Mutations in a minibinder against a bacterial DUF2283 domain-containing protein

The starting design is a 79-residue helical minibinder that lays its first helix across strands and loops of its target, a bacterial DUF2283 domain-containing protein. All structures and binding outcomes here are computed predictions, not measurements.

Target sequence: MIELEQQELRLSTGNIARYEYDRNGDMLEIFFRDAETTCAVELTESIVLRFDWETNEPLSLSFLSFSNLQKPAEYGEPFFELFAGEWPEEVQEKIWAMLRKQPLNEFLKLNSYVPAHTYRAIPMTSIKHTPELLRAA

Starting binder sequence: KISPHDIKIIIQLWIKLLKRIIEKIEKAIEKLTELIEKGDDDEEEKEEIKKVISQIIRLIRYYKRLYYLFEKALKKMLQ

Co-folded model of the target and the binder:
Amino acid sequence: MIELEQQELRLSTGNIARYEYDRNGDMLEIFFRDAETTCAVELTESIVLRFDWETNEPLSLSFLSFSNLQKPAEYGEPFFELFAGEWPEEVQEKIWAMLRKQPLNEFLKLNSYVPAHTYRAIPMTSIKHTPELLRAA
Amino acid sequence: KISPHDIKIIIQLWIKLLKRIIEKIEKAIEKLTELIEKGDDDEEEKEEIKKVISQIIRLIRYYKRLYYLFEKALKKMLQ
């Protein structure tokens, strides 16, 4: 038996997104637009972005093991390394542009981390906590 | 219109995603198999775990089939 929780989310623009939470699989999907996906990219090992290659419109975000993604880290909210080094050069600007704008920036915060013994910042993301997403977890 | 170069990139991204999914499923199968080997000797629990493993094996076969189809398409485009 599939246990899906579905709810509408109001974005700051007034647009409506929908989420589906599979409690048995602990997977959350947020759908921004009902359109055919042409491209999917792993933002992190647990977050997948689906988007339209021609329009650069985000279509959905998928969060695998969603409850684990919300667990507090030692230093506050959890951060996850973006797989930017693995993205083909041709999609780099598309992904960064989408991450900086609505709707994705309603759910994902961009940060950086400089590991000890290095001088390069590693791009990171964290999940913004909204009341609706907190209820899904 | 999507160019042949763009189509190649899109296919490569799908292949990468499918490979990651297959790896995660394989790790899940390993963990479930360990539970059967280490777990309590309750026959009913072992049978339930085996049923889950069978369902997961069907799932991984589906994703492996998709992976090979995308790889075949990519190789044809590179020729």

Near the binder's N terminus, Ile2, Asp6, Ile9 and Ile10 gather around Trp53 in a target loop, while His5 hydrogen bonds to target Glu90. Further along the helix, Leu13 rests on target Pro88, Trp14 on target Ala40, and Leu17 on target Glu42 and Val48. The interface then turns electrostatic, with binder Lys16 forming a salt bridge to target Glu86, and binder Arg20 to both Glu42 and Glu86.

The first variant, Ile10Val, is a predicted step backward in binding from the starting design, our initial baseline. Binder Ile10 lies against target Cys39 and Trp53, and with valine there the binder cannot be placed reliably. Valine keeps the branching and hydrophobicity but is one carbon smaller, which suggests that this position needs the full reach of isoleucine.

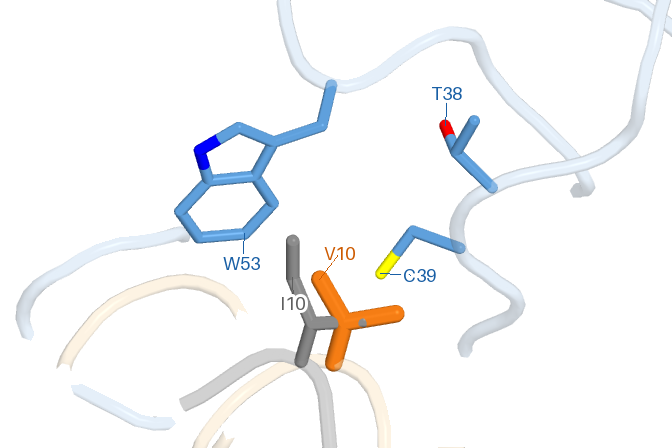
Ile10Val beside target Thr38, Cys39 and Trp53, with the old side chain in gray, the new one in orange and target residues in blue. Dashes in these pictures mark polar contacts in a single prediction; the discussion ignores those that don't recur across predictions.

If Gln55Ile is introduced, binding is expected to stay about the same. Gln55 sits on the binder's second helix and has no lasting contact with the target, so there may be little to lose by making it hydrophobic. The variant's pose is uncertain, however, and the glutamine stays.

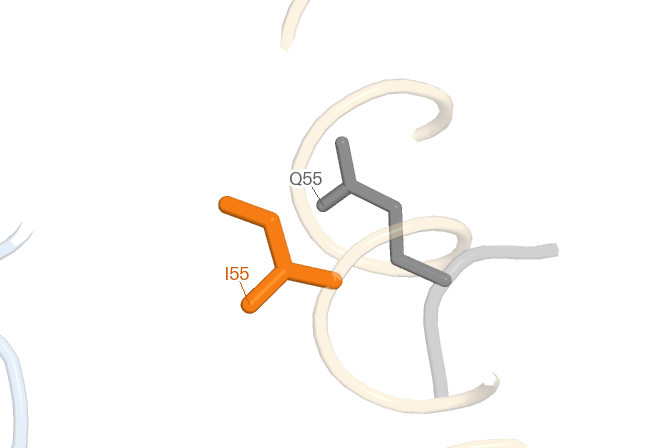
Gln55Ile, with no target residue near enough to draw.

According to the prediction, Ile10Val/Trp14Lys makes the binder worse at holding the target. Besides shortening position 10, it removes an indole that covers target Ala40 and hydrogen bonds to the backbone of target Thr38, and no dependable pose emerges. A flexible, charged lysine is an unlikely substitute for that ring, but Ile10Val is unfavorable by itself, so we cannot tell what the lysine adds.

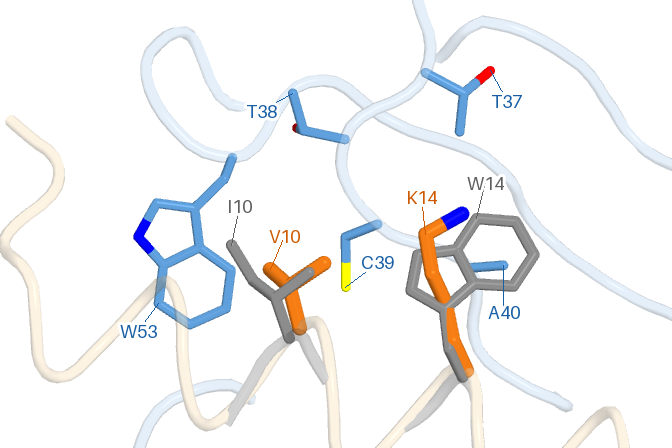
Ile10Val/Trp14Lys laid onto the earlier design's pose, with target Thr37, Thr38, Cys39, Ala40 and Trp53.

In terms of modelled binding, Trp14Phe is a step down from the baseline. Phenylalanine keeps an aromatic ring on the first helix, but it is smaller and has no NH to offer the backbone of target Thr38. I suspect the site needs the indole's breadth, its hydrogen bond or both, although the variant's placement is too uncertain to say which.

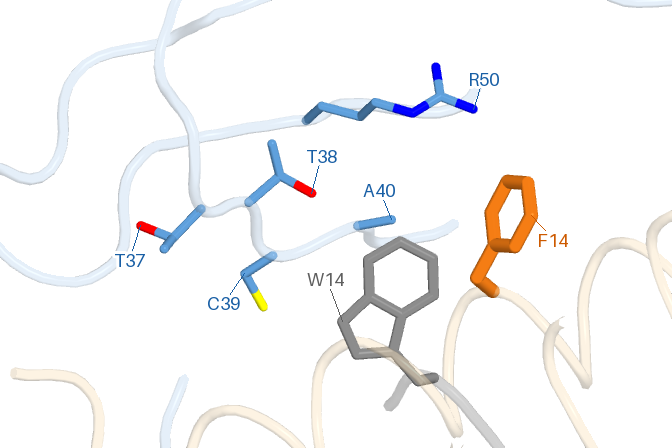
Trp14Phe with target Thr37, Thr38, Cys39, Ala40 and Arg50.

With Leu69Gln in the binder, binding is predicted to improve. Neither leucine nor glutamine at this second-helix position touches the target consistently. The new contact is elsewhere, between binder Gln55 and the target's own Ile2. A polar residue at 69 might let the helix settle differently, but the contacts give no direct explanation. Leu69Gln is carried forward in the new baseline.

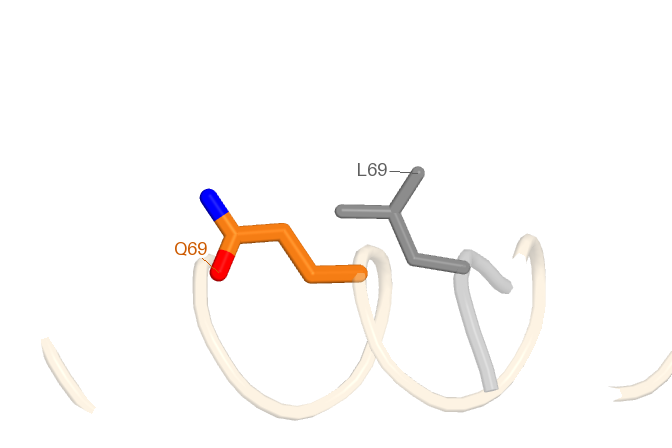
Leu69Gln, with no target residue close enough to show.

The prediction has His5Arg/Asp6Ser loosening the binder's hold on the target. At the start of the first helix, His5 hydrogen bonds to target Glu90, and arginine trades that for a salt bridge while still lying against the glutamate. Ser6 stays in contact with target Trp53 but loses the hydrogen bond that aspartate makes to it. Either change could be responsible.

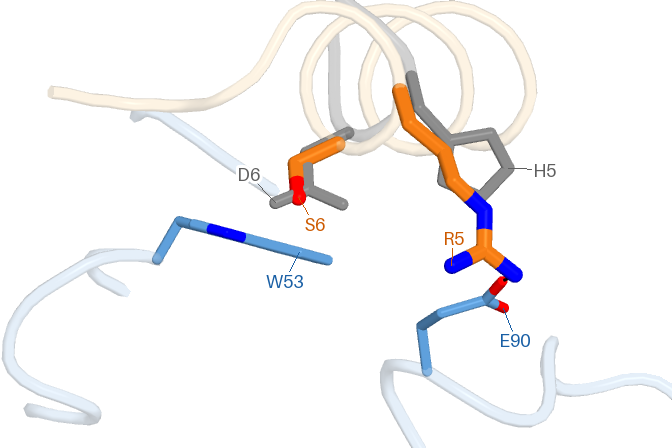
His5Arg/Asp6Ser with target Trp53 and Glu90.

His5Arg alone is a setback for predicted binding. Arg5 again forms a salt bridge to target Glu90, this time giving up both the histidine's hydrogen bond and its packing. Further along, binder Lys24 leaves target Leu64 and gains a hydrogen bond to the backbone of target Glu45. The arginine is therefore unfavorable without Asp6Ser, perhaps because the compact histidine fits here in a way that charge pairing cannot replace.

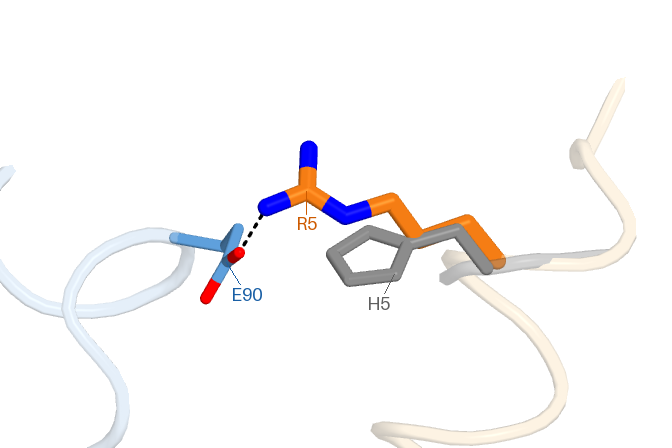
His5Arg beside target Glu90.

If Ile9Arg is introduced, binding is expected to strengthen. Ile9, a helical turn beyond His5, rests on target Pro88 and Glu90, presenting plain hydrocarbon to an acidic residue. Arginine lies against Trp53 and Pro88 and forms a salt bridge with Glu90, so its long stem and charged tip seem to suit this mixed surface.

The pose also shifts. Binder Leu13 picks up target Cys39 and Val41, and binder Leu17 picks up Ala40, while binder Ile2 leaves Trp53 and binder Gln55 leaves target Ile2. The gain may owe as much to this seating on the strands as to the salt bridge. Ile9Arg joins Leu69Gln in the baseline.

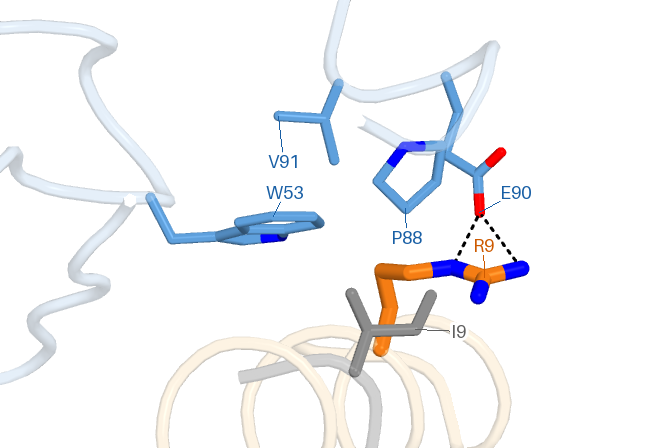
Ile9Arg among target Trp53, Pro88, Glu90 and Val91.

By the prediction, Gln55Met/Gln69Glu makes the binder far worse at holding the target. In the current baseline, binder Gln55 has no persistent partner, but Gln69 now lies against target Arg50 and hydrogen bonds to it. Glutamate might look like a natural match for that arginine, yet the variant has no reliable pose. Added negative charge may be unwelcome on such an acidic target, though its effect cannot be separated from the methionine's.

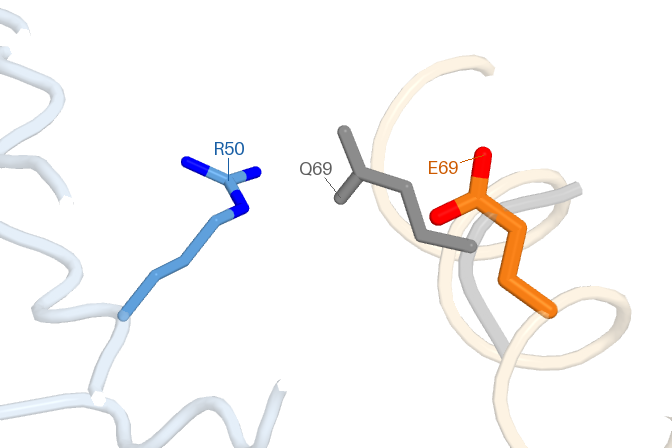
Gln69Glu beside target Arg50.

For computed binding, Ala73Lys is a step backward from the baseline. Ala73, late in the second helix, only grazes target Glu36 and Thr38. Lysine makes fuller contact with Thr38 but forms no salt bridge to Glu36. Possibly that contact does not repay the cost of confining a long, charged side chain.

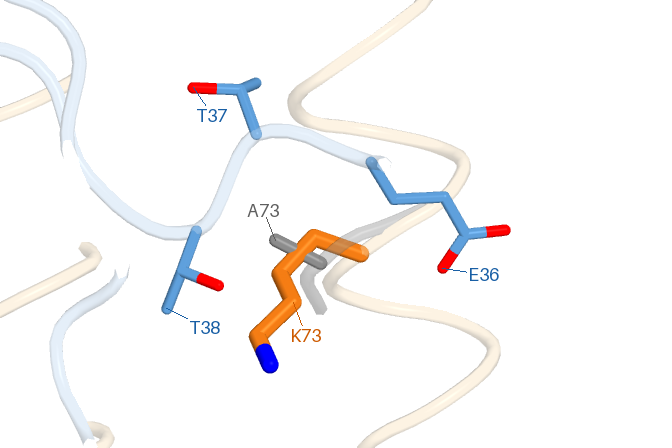
Ala73Lys with target Glu36, Thr37 and Thr38.

Introducing Ile2Ser/His5Arg is predicted to weaken binding sharply. Binder Ile2, in the N-terminal loop, leans on target Glu54, whereas the small, polar serine only brushes Trp53 and Glu54. Arg5 finds no stable partner, so the hydrogen bond to target Glu90 goes too. Binder Leu13 and Leu17 also lose target Val41 and Ala40, respectively, as though loosening the end unseats the helix. His5Arg was unfavorable on an earlier baseline, so the serine's share is unclear.

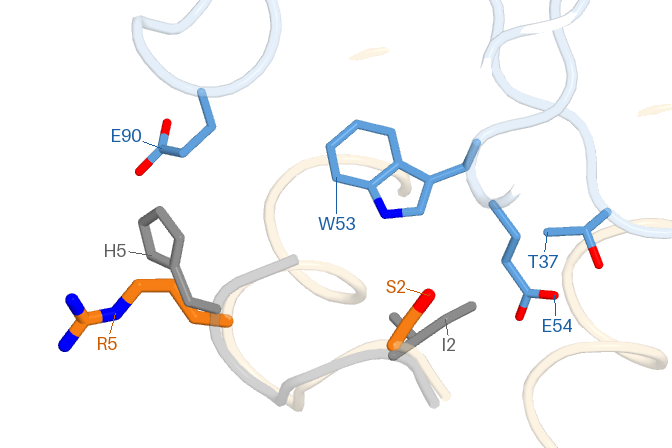
Ile2Ser/His5Arg with target Thr37, Trp53, Glu54 and Glu90.

Arg9Ile/Ser54Ala is a large step backward in predicted binding. Restoring isoleucine removes position 9's salt bridge to target Glu90 and its contact with Trp53, while Ala54, on the second helix, loses the serine's contact with target Asn24. The pose shifts, taking binder Leu13 off target Cys39 and Val41 and ending the packing of binder Lys16 against Glu86. Binder Ile2 regains Trp53 and binder Gln55 reaches target Met1, evidently without compensating. Much of this reverses what Ile9Arg did, which points to position 9, but Ser54Ala may contribute.

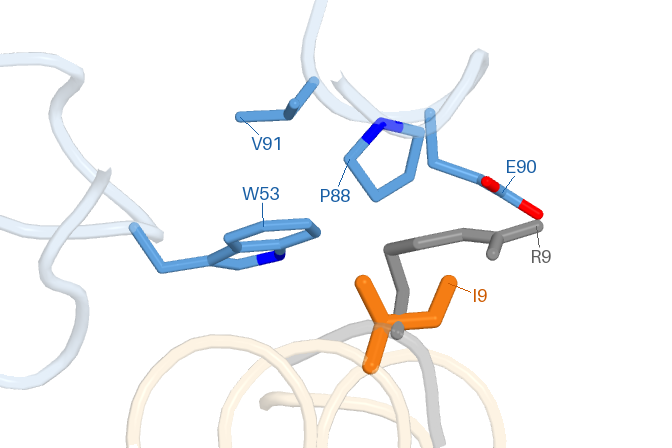
Arg9Ile among target Trp53, Pro88, Glu90 and Val91.

According to the prediction, Arg61Ile leaves the binder much less able to hold the target. Arg61, on the second helix, lies against target Ile2. Isoleucine would seem a reasonable partner for that residue, but the variant cannot be positioned with confidence. The contact hardly explains so large a loss, and I can only suggest that arginine's length or positive charge matters.

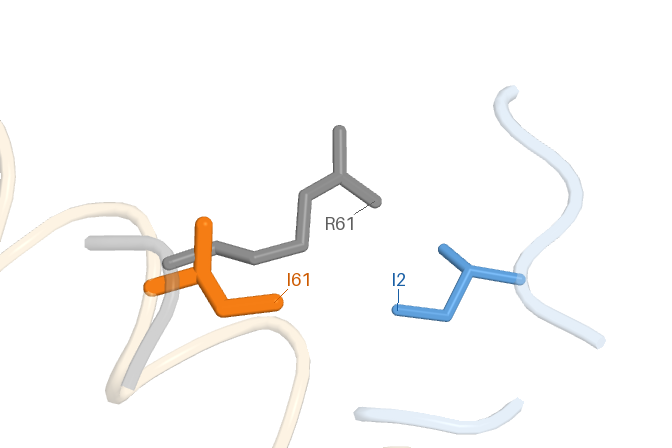
Arg61Ile laid onto the earlier design's pose, beside target Ile2.

In modelled binding, Arg20Glu/Ile57Thr falls far below the baseline. Binder Arg20 rests on target Glu42 and Phe83 and forms a salt bridge with Glu42, while Ile57, on the second helix, touches target Ile2. The variant has no trustworthy pose. Reversing the charge at 20 would set one carboxylate against another, and threonine would offer less hydrophobic surface at 57. Both are plausible causes, and neither is tested alone.

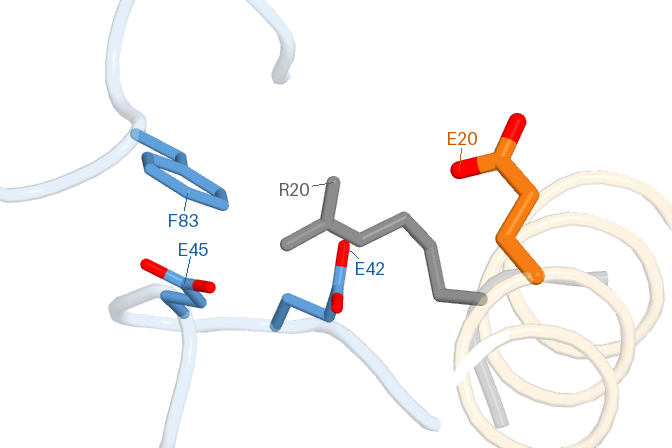
Arg20Glu laid onto the earlier design's pose, with target Glu42, Glu45 and Phe83.

If Ile10Asp is introduced, binding is expected to weaken greatly. Where isoleucine fits against target Cys39 and Trp53, aspartate scarcely reaches Thr38 and Cys39. Binder Arg9 gains packing against target Glu90, but binder Ile2 loses Glu54 and binder Leu13 loses Cys39 and Val41. Taken with Ile10Val, this suggests that position 10 needs enough hydrophobic bulk, and a short, charged side chain supplies little.

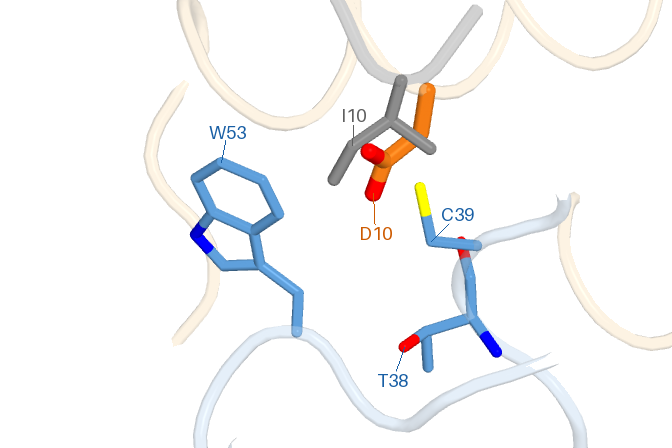
Ile10Asp with target Thr38, Cys39 and Trp53.

The prediction has Glu26Gln/Tyr67Asp making the binder better at holding the target. Neither position 26 on the first helix nor 67 on the second has a sustained target contact, before or after. Elsewhere, binder Asp6 comes close to the like-charged target Glu90 and binder Ile10 loses target Cys39, so the contacts do not explain the gain. An indirect effect on the binder's helices is possible, and neither mutation can be credited separately. Both are kept.

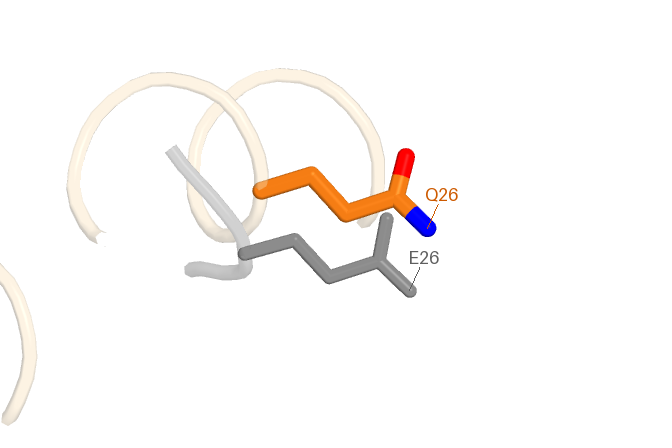
Glu26Gln, with no target residue near enough to draw.

The best design of the run thus carries Ile9Arg/Glu26Gln/Tyr67Asp/Leu69Gln. It is predicted to bind far better than the starting design, with a confidently modelled interface involving both helices.

Final binder sequence: KISPHDIKRIIQLWIKLLKRIIEKIQKAIEKLTELIEKGDDDEEEKEEIKKVISQIIRLIRYYKRLDYQFEKALKKMLQ

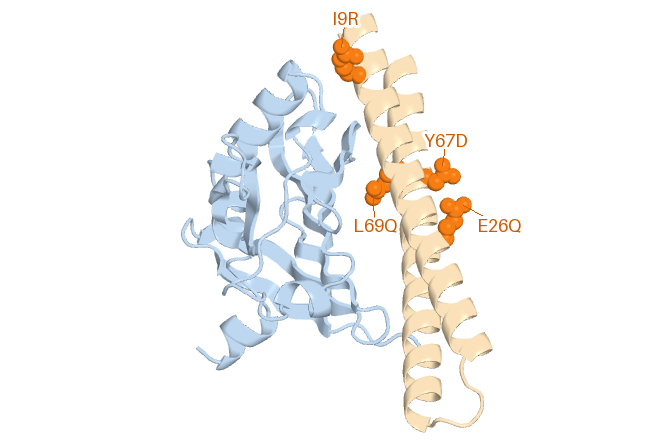
The whole final complex, with the target in pale blue, the binder in pale orange and side chains that differ from the start as orange spheres.

What the predictions favor against this target is a hydrophobic stripe on the first helix, bordered by mostly basic residues. The stripe uses isoleucine at 10 against target Trp53, leucines at 13 and 17 on the strand surface around target Cys39 to Val48, and tryptophan at 14 bonding to the backbone of target Thr38. At one end, position 5 prefers histidine to arginine beside target Glu90. Position 9 prefers arginine to isoleucine, and keeps its contacts with target Trp53 and Pro88 in the final design although its salt bridge does not persist. At the other end, binder Lys16, Arg20 and Lys24 meet the acidic patch of target Glu86, Glu42 and Glu45.

On the second helix, the favored design sets Arg58 and Arg65 against the acidic strands bearing target Asp22 and Glu29, Tyr62 on target Met27, Ser62 and Leu64, and Lys72 beside target Glu36. Those roles, like those of the first helix's leucines and lysines, rest on modelled contacts alone, whereas Arg61, on target Ile2, and Gln69, on target Arg50, also have support from single mutations.

The predictions argue against shrinking or charging position 10, replacing Trp14 or Arg61, and putting lysine at 73. Glutamate at 20 or 69 is suspect too, though each appears only alongside another mutation. A new salt bridge or contact does not guarantee better predicted binding, and positions that make no contact are still worth varying.